Interviewer: A surface that mixes charged, polar and greasy side chains poses a chemical problem: a binder must replace the water it displaces without burying unmatched charges. Our target is an Xcc1710-like domain-containing protein from a Pseudomonadota bacterium, and our binder is a nanobody, numbered sequentially along its chain.

The target is: MKLHEHIQRHMNLVSRYGPAGIEVNGMNHARPLILAPGFIHADWIAGPEQLTPESLAPLWPLDPRVVLVGATGVAVAGLKSLRSFLATRQVALEVMDLGAACRTYNVLAQEERQVVALLFPS

The starting nanobody is: DVQLVESGGGLVQPGGSLRLSCAASGDLGGVLSTGWYRQAPGKQRELVATIFDDGSTNYADSVKGRFTISRDNAKNTVYLQMNSLRPEDTAVYYCNALILLSENRMRMYWGQGTLVTVSS

Backbone model:
Amino acid sequence: MKLHEHIQRHMNLVSRYGPAGIEVNGMNHARPLILAPGFIHADWIAGPEQLTPESLAPLWPLDPRVVLVGATGVAVAGLKSLRSFLATRQVALEVMDLGAACRTYNVLAQEERQVVALLFPS
Amino acid sequence: DVQLVESGGGLVQPGGSLRLSCAASGDLGGVLSTGWYRQAPGKQRELVATIFDDGSTNYADSVKGRFTISRDNAKNTVYLQMNSLRPEDTAVYYCNALILLSENRMRMYWGQGTLVTVSS
């Protein structure tokens, strides 16, 4: 226990990312995950090719205003369609490489902008 | 490594003002944000204000219009000007900084806190 860490509320932040995965709260995640300041869903989908409006069901209780998609080297097919779907729910979609998504997520999480990151290792 | 030291806390009457300082030292590479959080007894820590590397700021609704965050890059110091203080502002105030340690590593550093008490 860190004595200076008596603050009771933890905000999920990315501490490291790379080929082995994405580290949050001391735990490495080698599979795709949904990440929000107060929520982690690690057993989600197998890869970005399975990203569909139906796969986004875990997001709705989080009431997101912006969704970040972070994927390295893989174009997510149908992103225009997914962006249009999210727009009907007044949710912005931003797509970028994994590193950019992790850094952007950490910044937005501190602003309480109801951010959700969909992060795809590898 | 990075060290954050808060100062400026104390006892103040309602309606008064205090200015908190957070002095940063050490390996201050890529600072992504610096900010203030507070924790009142028996309550969860809450965001107060953040200043980002591009100069933009964010404030909790409860302090908007009363508190101002600012930065002096020459002194590696971030300030929280607290005006029109209320008893509900009583808390330990913590400075934090989000640091980009390398291309793929980020770490949040915290100060030890400074107590602000607003009481008649």

Designer: Every structure and outcome here is a model's prediction, untested by experiment. Each round modifies the best design so far, the reference. Substitutions are always the binder's.

Interviewer: Does L98F/E103R/M108L, in the CDR3 loop, tend to improve or spoil binding?

Designer: The starting design has no reliable pose, so the old residues have no known partners. The change is predicted to spoil binding, and the variant remains unplaced too.

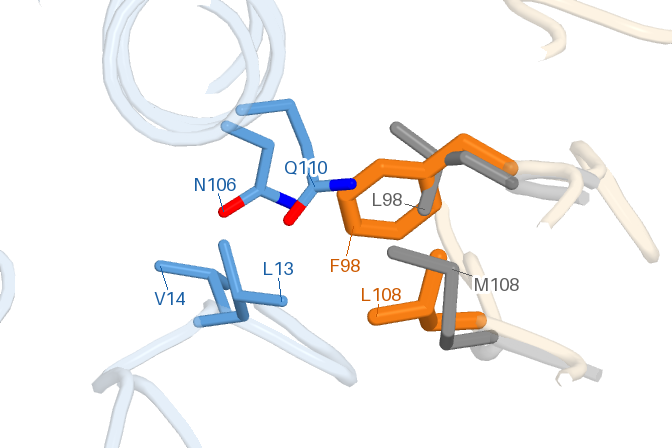
L98F and M108L with target L13, V14, N106 and Q110; in close-ups, old side chains are gray, new ones orange and target residues blue. In every panel, a dashed line is a polar contact in that particular model; a bond that most other predictions lack is treated as absent in the text.

Interviewer: Does N96L/L100D/R107G, also in CDR3, bind more tightly than the reference?

Designer: Less tightly, the model predicts. It makes the loop more negative, but without a pose I can't give a reason.

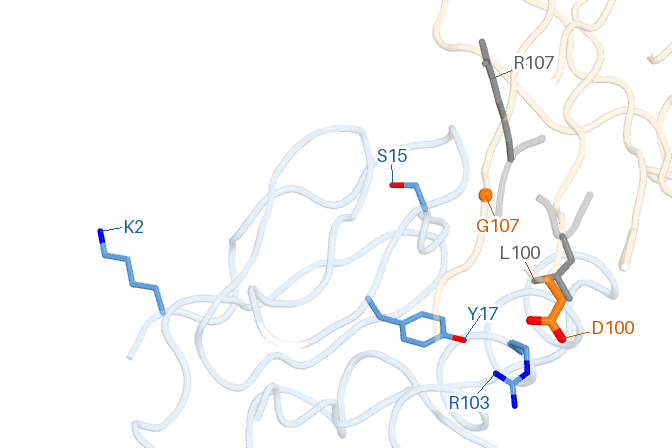
L100D and R107G with target K2, S15, Y17 and R103.

Interviewer: In what direction would N104M/R107L, two greasier CDR3 side chains, move binding?

Designer: Downward, in the prediction. No dependable binding position emerges.

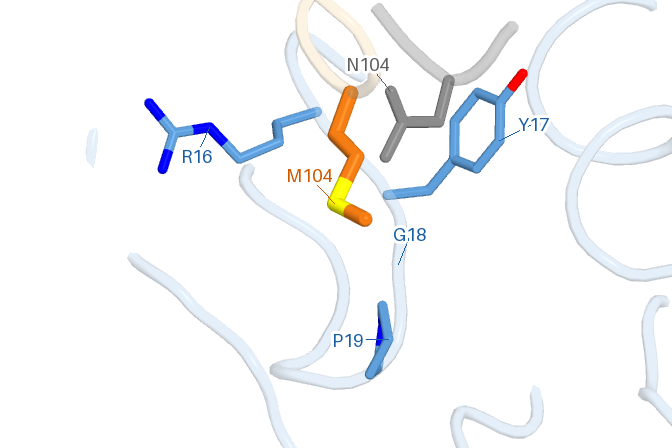
N104M with target R16, Y17, G18 and P19.

Interviewer: S33T/N58Y/M106L alters CDR1, CDR2 and CDR3, respectively. Does the target get a stronger partner?

Designer: A weaker one is predicted, again with no trustworthy contacts to explain it.

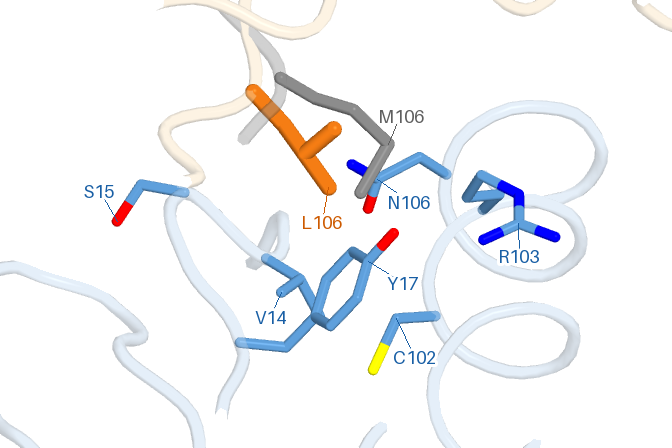
M106L with target V14, S15, Y17, C102, R103 and N106.

Interviewer: Does N58W/N104Q/M106V, with its large ring in CDR2, help or harm?

Designer: It is expected to harm binding, and the placement stays uncertain.

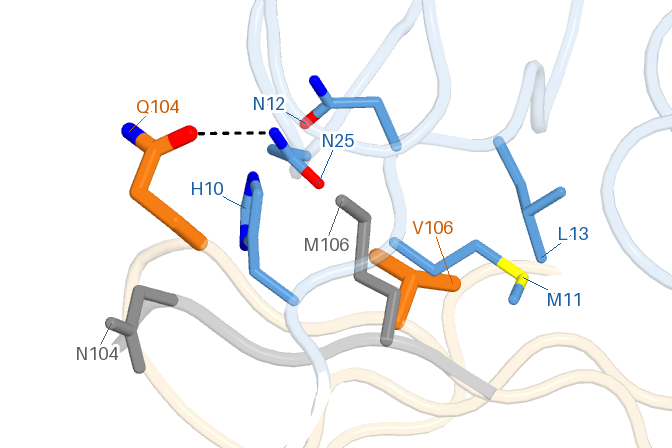
M106V and N104Q with target H10, M11, N12, L13 and N25, the old binder overlaid on the new pose.

Interviewer: Is binding tighter with L100S/M106V/R107E, which reverses a CDR3 charge?

Designer: It is modelled as looser, with no settled pose.

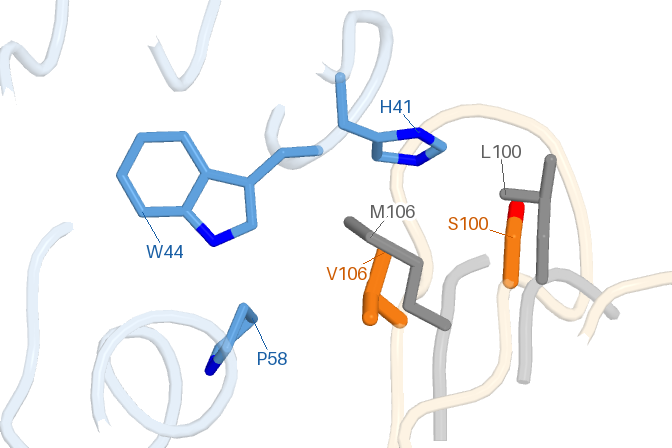
M106V and L100S with target H41, W44 and P58, the old binder overlaid on the new pose.

Interviewer: Which way does S33A/N104Y/R107N move binding?

Designer: Down, by the model. Adding a ring and removing a charge leaves the interface undefined.

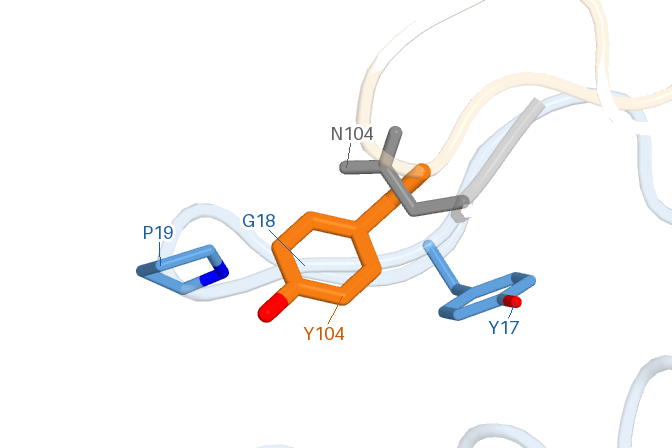
N104Y with target Y17, G18 and P19.

Interviewer: Does S33T/L98G/E103Y make a stronger partner?

Designer: A weaker one, as computed. Glycine can loosen a loop, but no credible pose supports that explanation.

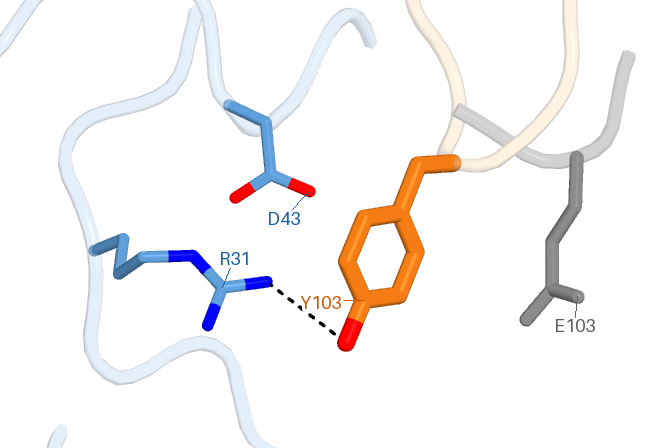
E103Y with target R31 and D43, the old binder overlaid on the new pose.

Interviewer: Does L100R/N104H, adding positive charge to CDR3, improve or spoil binding?

Designer: It is predicted to spoil it, with no reliable contacts. The starting design remains the reference.

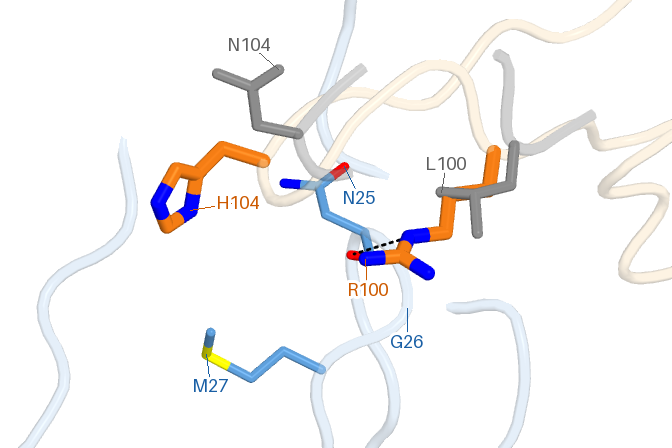
N104H and L100R with target N25, G26 and M27, the old binder overlaid on the new pose.

Interviewer: Does R105E/R107Q/M108L, all in CDR3, bind more tightly?

Designer: Yes, far more tightly in the prediction, and it becomes the reference. A defined pose appears along a target strand. Binder Q107 hydrogen-bonds to target R16, L108 rests against target S15 and pairs backbones with it, and E105 grazes target Y17.

Losing two arginines plausibly eases the approach to positive R16. Still, M108L and other replacements of R107 appear in losing variants, so the credit belongs to the combination.

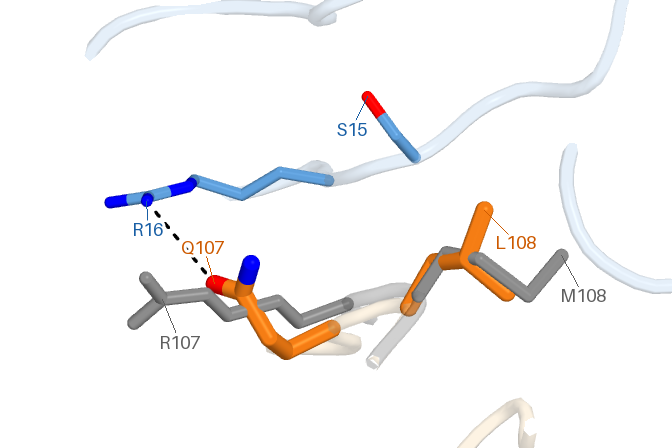
M108L and R107Q with target S15 and R16, the old binder overlaid on the new pose.

Interviewer: In what direction would L32S/L98I/L108I move binding?

Designer: Binder L32, in CDR1, and L98 lie against R103 and N106 of a target helix, while L108 pairs with target S15. Predicted binding drops sharply, and the pose dissolves. Serine offers less packing surface, and isoleucine's branch near the backbone may fit poorly, but I can't separate the effects.

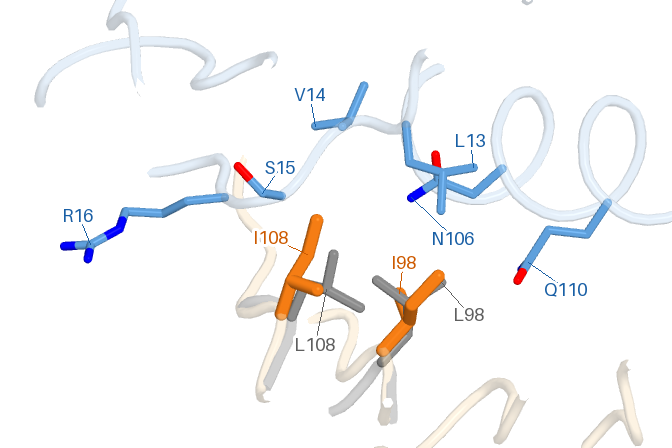
L98I and L108I with target L13, V14, S15, R16, N106 and Q110, the variant overlaid on the earlier pose.

Interviewer: Does G29S/N58H give the target a stronger partner?

Designer: Binder G29, in CDR1, has no consistent contact. N58 touches target E111 and hydrogen-bonds to target E112 and the Q110 backbone. A stronger partner is predicted, and both substitutions carry forward.

H58 gives up the backbone bond but keeps the E112 bond and leans on both glutamates. Its polar ring plausibly suits this acidic patch. S29 still has no steady partner, though it could influence loop shape.

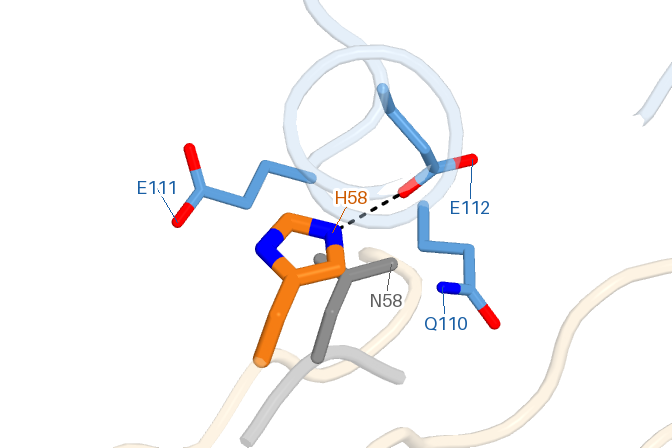
N58H with target Q110, E111 and E112.

Interviewer: Does H58R/N104Q/M106I tend to improve or spoil binding?

Designer: Binder H58 holds those glutamates, N104 brushes target Y17 and G18, and M106 sits against target V14 and Y17, pairing backbones with Y17. The change is predicted to spoil binding badly, leaving no reliable pose. Arginine beside glutamates sounds attractive, but it may fit less well than the ring, or isoleucine may disturb the strand pairing.

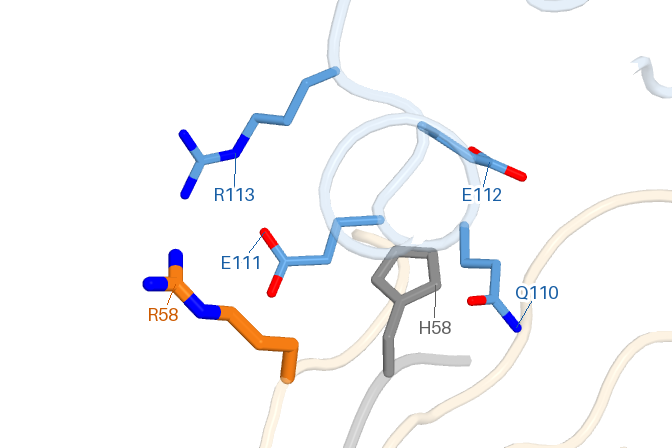
H58R with target Q110, E111, E112 and R113.

Interviewer: Does L32F/F52L/N96Y bind more tightly?

Designer: Binder L32 touches target R103, F52 in CDR2 covers target V107, Q110 and E111, and N96 skims target L13 and Q110. The model says less tightly.

F32 keeps the R103 contact and Y96 hydrogen-bonds to Q110, but L52 hardly reaches V107. The pose shifts, costing binder S33 its bond to Q110, T50 its packing there, and L47 its contact with target E112. Those losses probably outweigh the new bond.

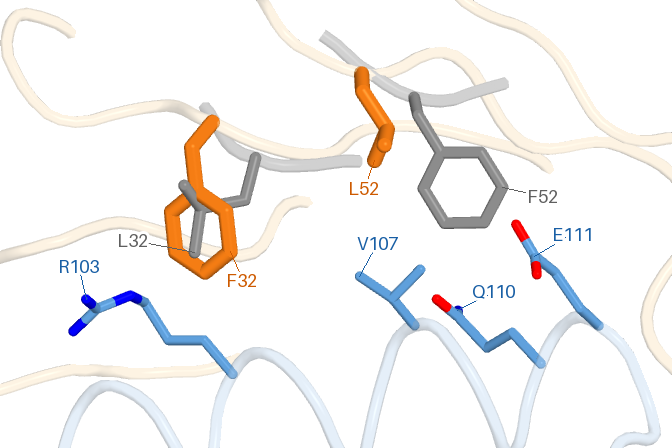
F52L and L32F with target R103, V107, Q110 and E111.

Interviewer: Where would L32F/L100E/N104T take binding?

Designer: Besides the L32 contact with target R103, binder L100 lightly touches target Y17 and R103, and N104 grazes target Y17 and G18. Predicted binding goes far down, and the pose is lost. L32F features in successive setbacks, so its bulk is suspect, but it is never changed alone.

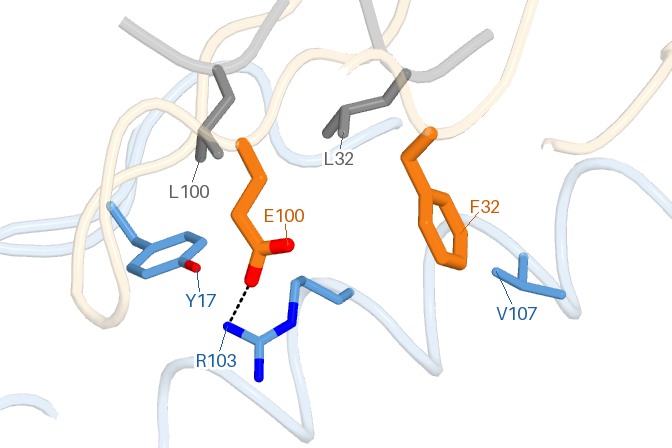
L100E and L32F with target Y17, R103 and V107.

Interviewer: Is S33Q/N104L/Q107Y a stronger partner?

Designer: Binder S33 hydrogen-bonds to target Q110, N104 skims target Y17 and G18, and Q107 now lies against target R16. A much weaker partner is predicted.

L104 and Y107 keep similar contacts, but Q33 scarcely meets Q110. Binder Y37 loses its Q110 bond, L47 leaves Q110 and E112, and binder D61 comes near the like-charged target E112. New bonds from binder T50 and H58 to Q110 apparently don't compensate. The longer glutamine may disrupt this polar network.

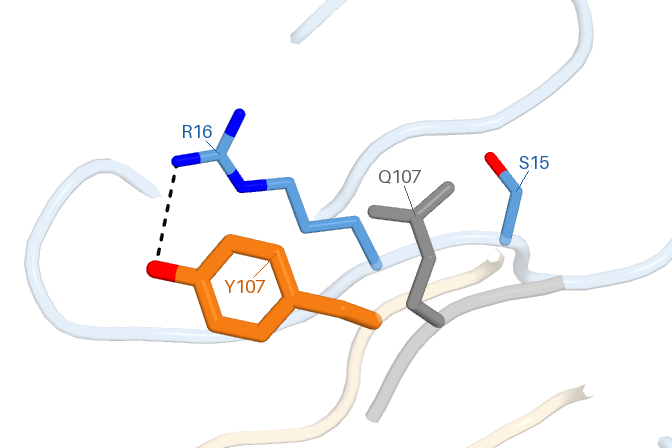
Q107Y with target S15 and R16.

Interviewer: Does L32I/F52R/M106F improve or spoil binding?

Designer: Binder L32 meets target R103, F52 covers target V107, Q110 and E111, and M106 engages target V14 and Y17. The change is predicted to improve binding, and becomes the reference.

I32 retains R103. R52 keeps V107 and forms a salt bridge with E111, though it nears the positive target R113. F106 extends its packing to target C102 and R103, and its backbone pairs with S15 instead of Y17. As the pose shifts, binder L47 and T50 leave Q110, Y37 switches to that residue's backbone, L47 reaches E111, and binder R45 reaches target Q8. The salt bridge and broader ring packing are likely contributors, though neither is isolated.

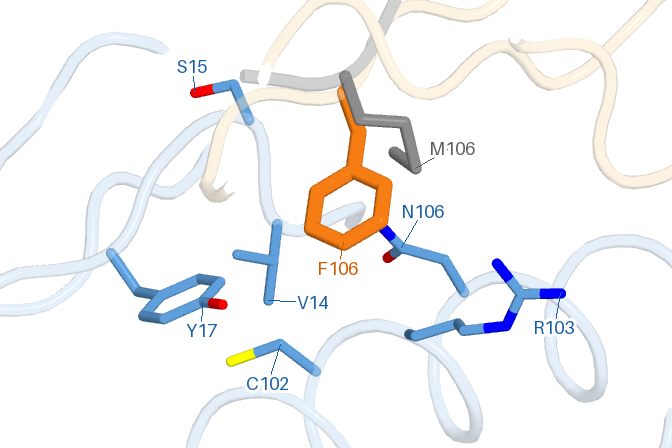
M106F with target V14, S15, Y17, C102, R103 and N106, the old binder overlaid on the new pose.

Interviewer: Which design is best overall?

Designer: The one carrying G29S/L32I/F52R/N58H/R105E/M106F/R107Q/M108L. It has a well-defined modelled interface and is predicted to bind far better than the start.

Its sequence is: DVQLVESGGGLVQPGGSLRLSCAASGDLSGVISTGWYRQAPGKQRELVATIRDDGSTHYADSVKGRFTISRDNAKNTVYLQMNSLRPEDTAVYYCNALILLSENEFQLYWGQGTLVTVSS

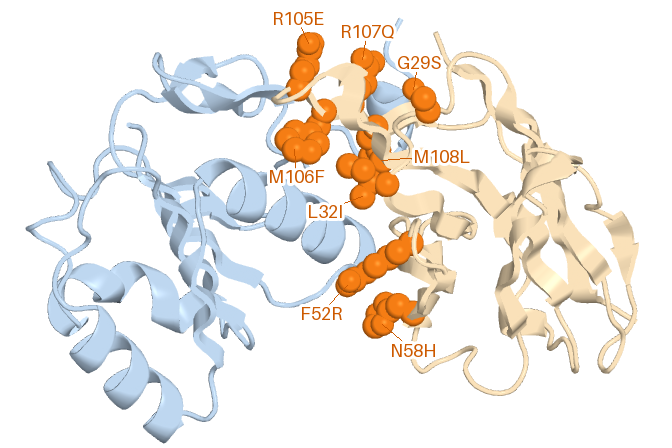
The whole final complex, with the target pale blue, the binder pale orange and side chains that differ from the start as orange spheres.

Interviewer: So what does this target want from a binder?

Designer: The predictions favor a CDR3 that pairs backbones with target S15 and Y17. Along that strand, they favor an acid at binder 105 to meet target R16, a ring at 106 reaching between strand and helix, and leucine at 108 against target L13.

On the helix, they favor aliphatic side chains at binder 32 and 98, D53 pairing with target R103, and small polar S33 and N96 bonding to target Q110. Around target E111, they favor arginine at 52 and histidine at 58. The framework contributes too: binder Y37 and L47 meet target Q110 to E112, while R45 and W110 cover target I7 and Q8.

They disfavor keeping both arginines at binder 105 and 107, enlarging 32 or 33, and gaining a bond at the expense of the network around target Q110. Because the substitutions come in groups, each single-position preference remains an inference.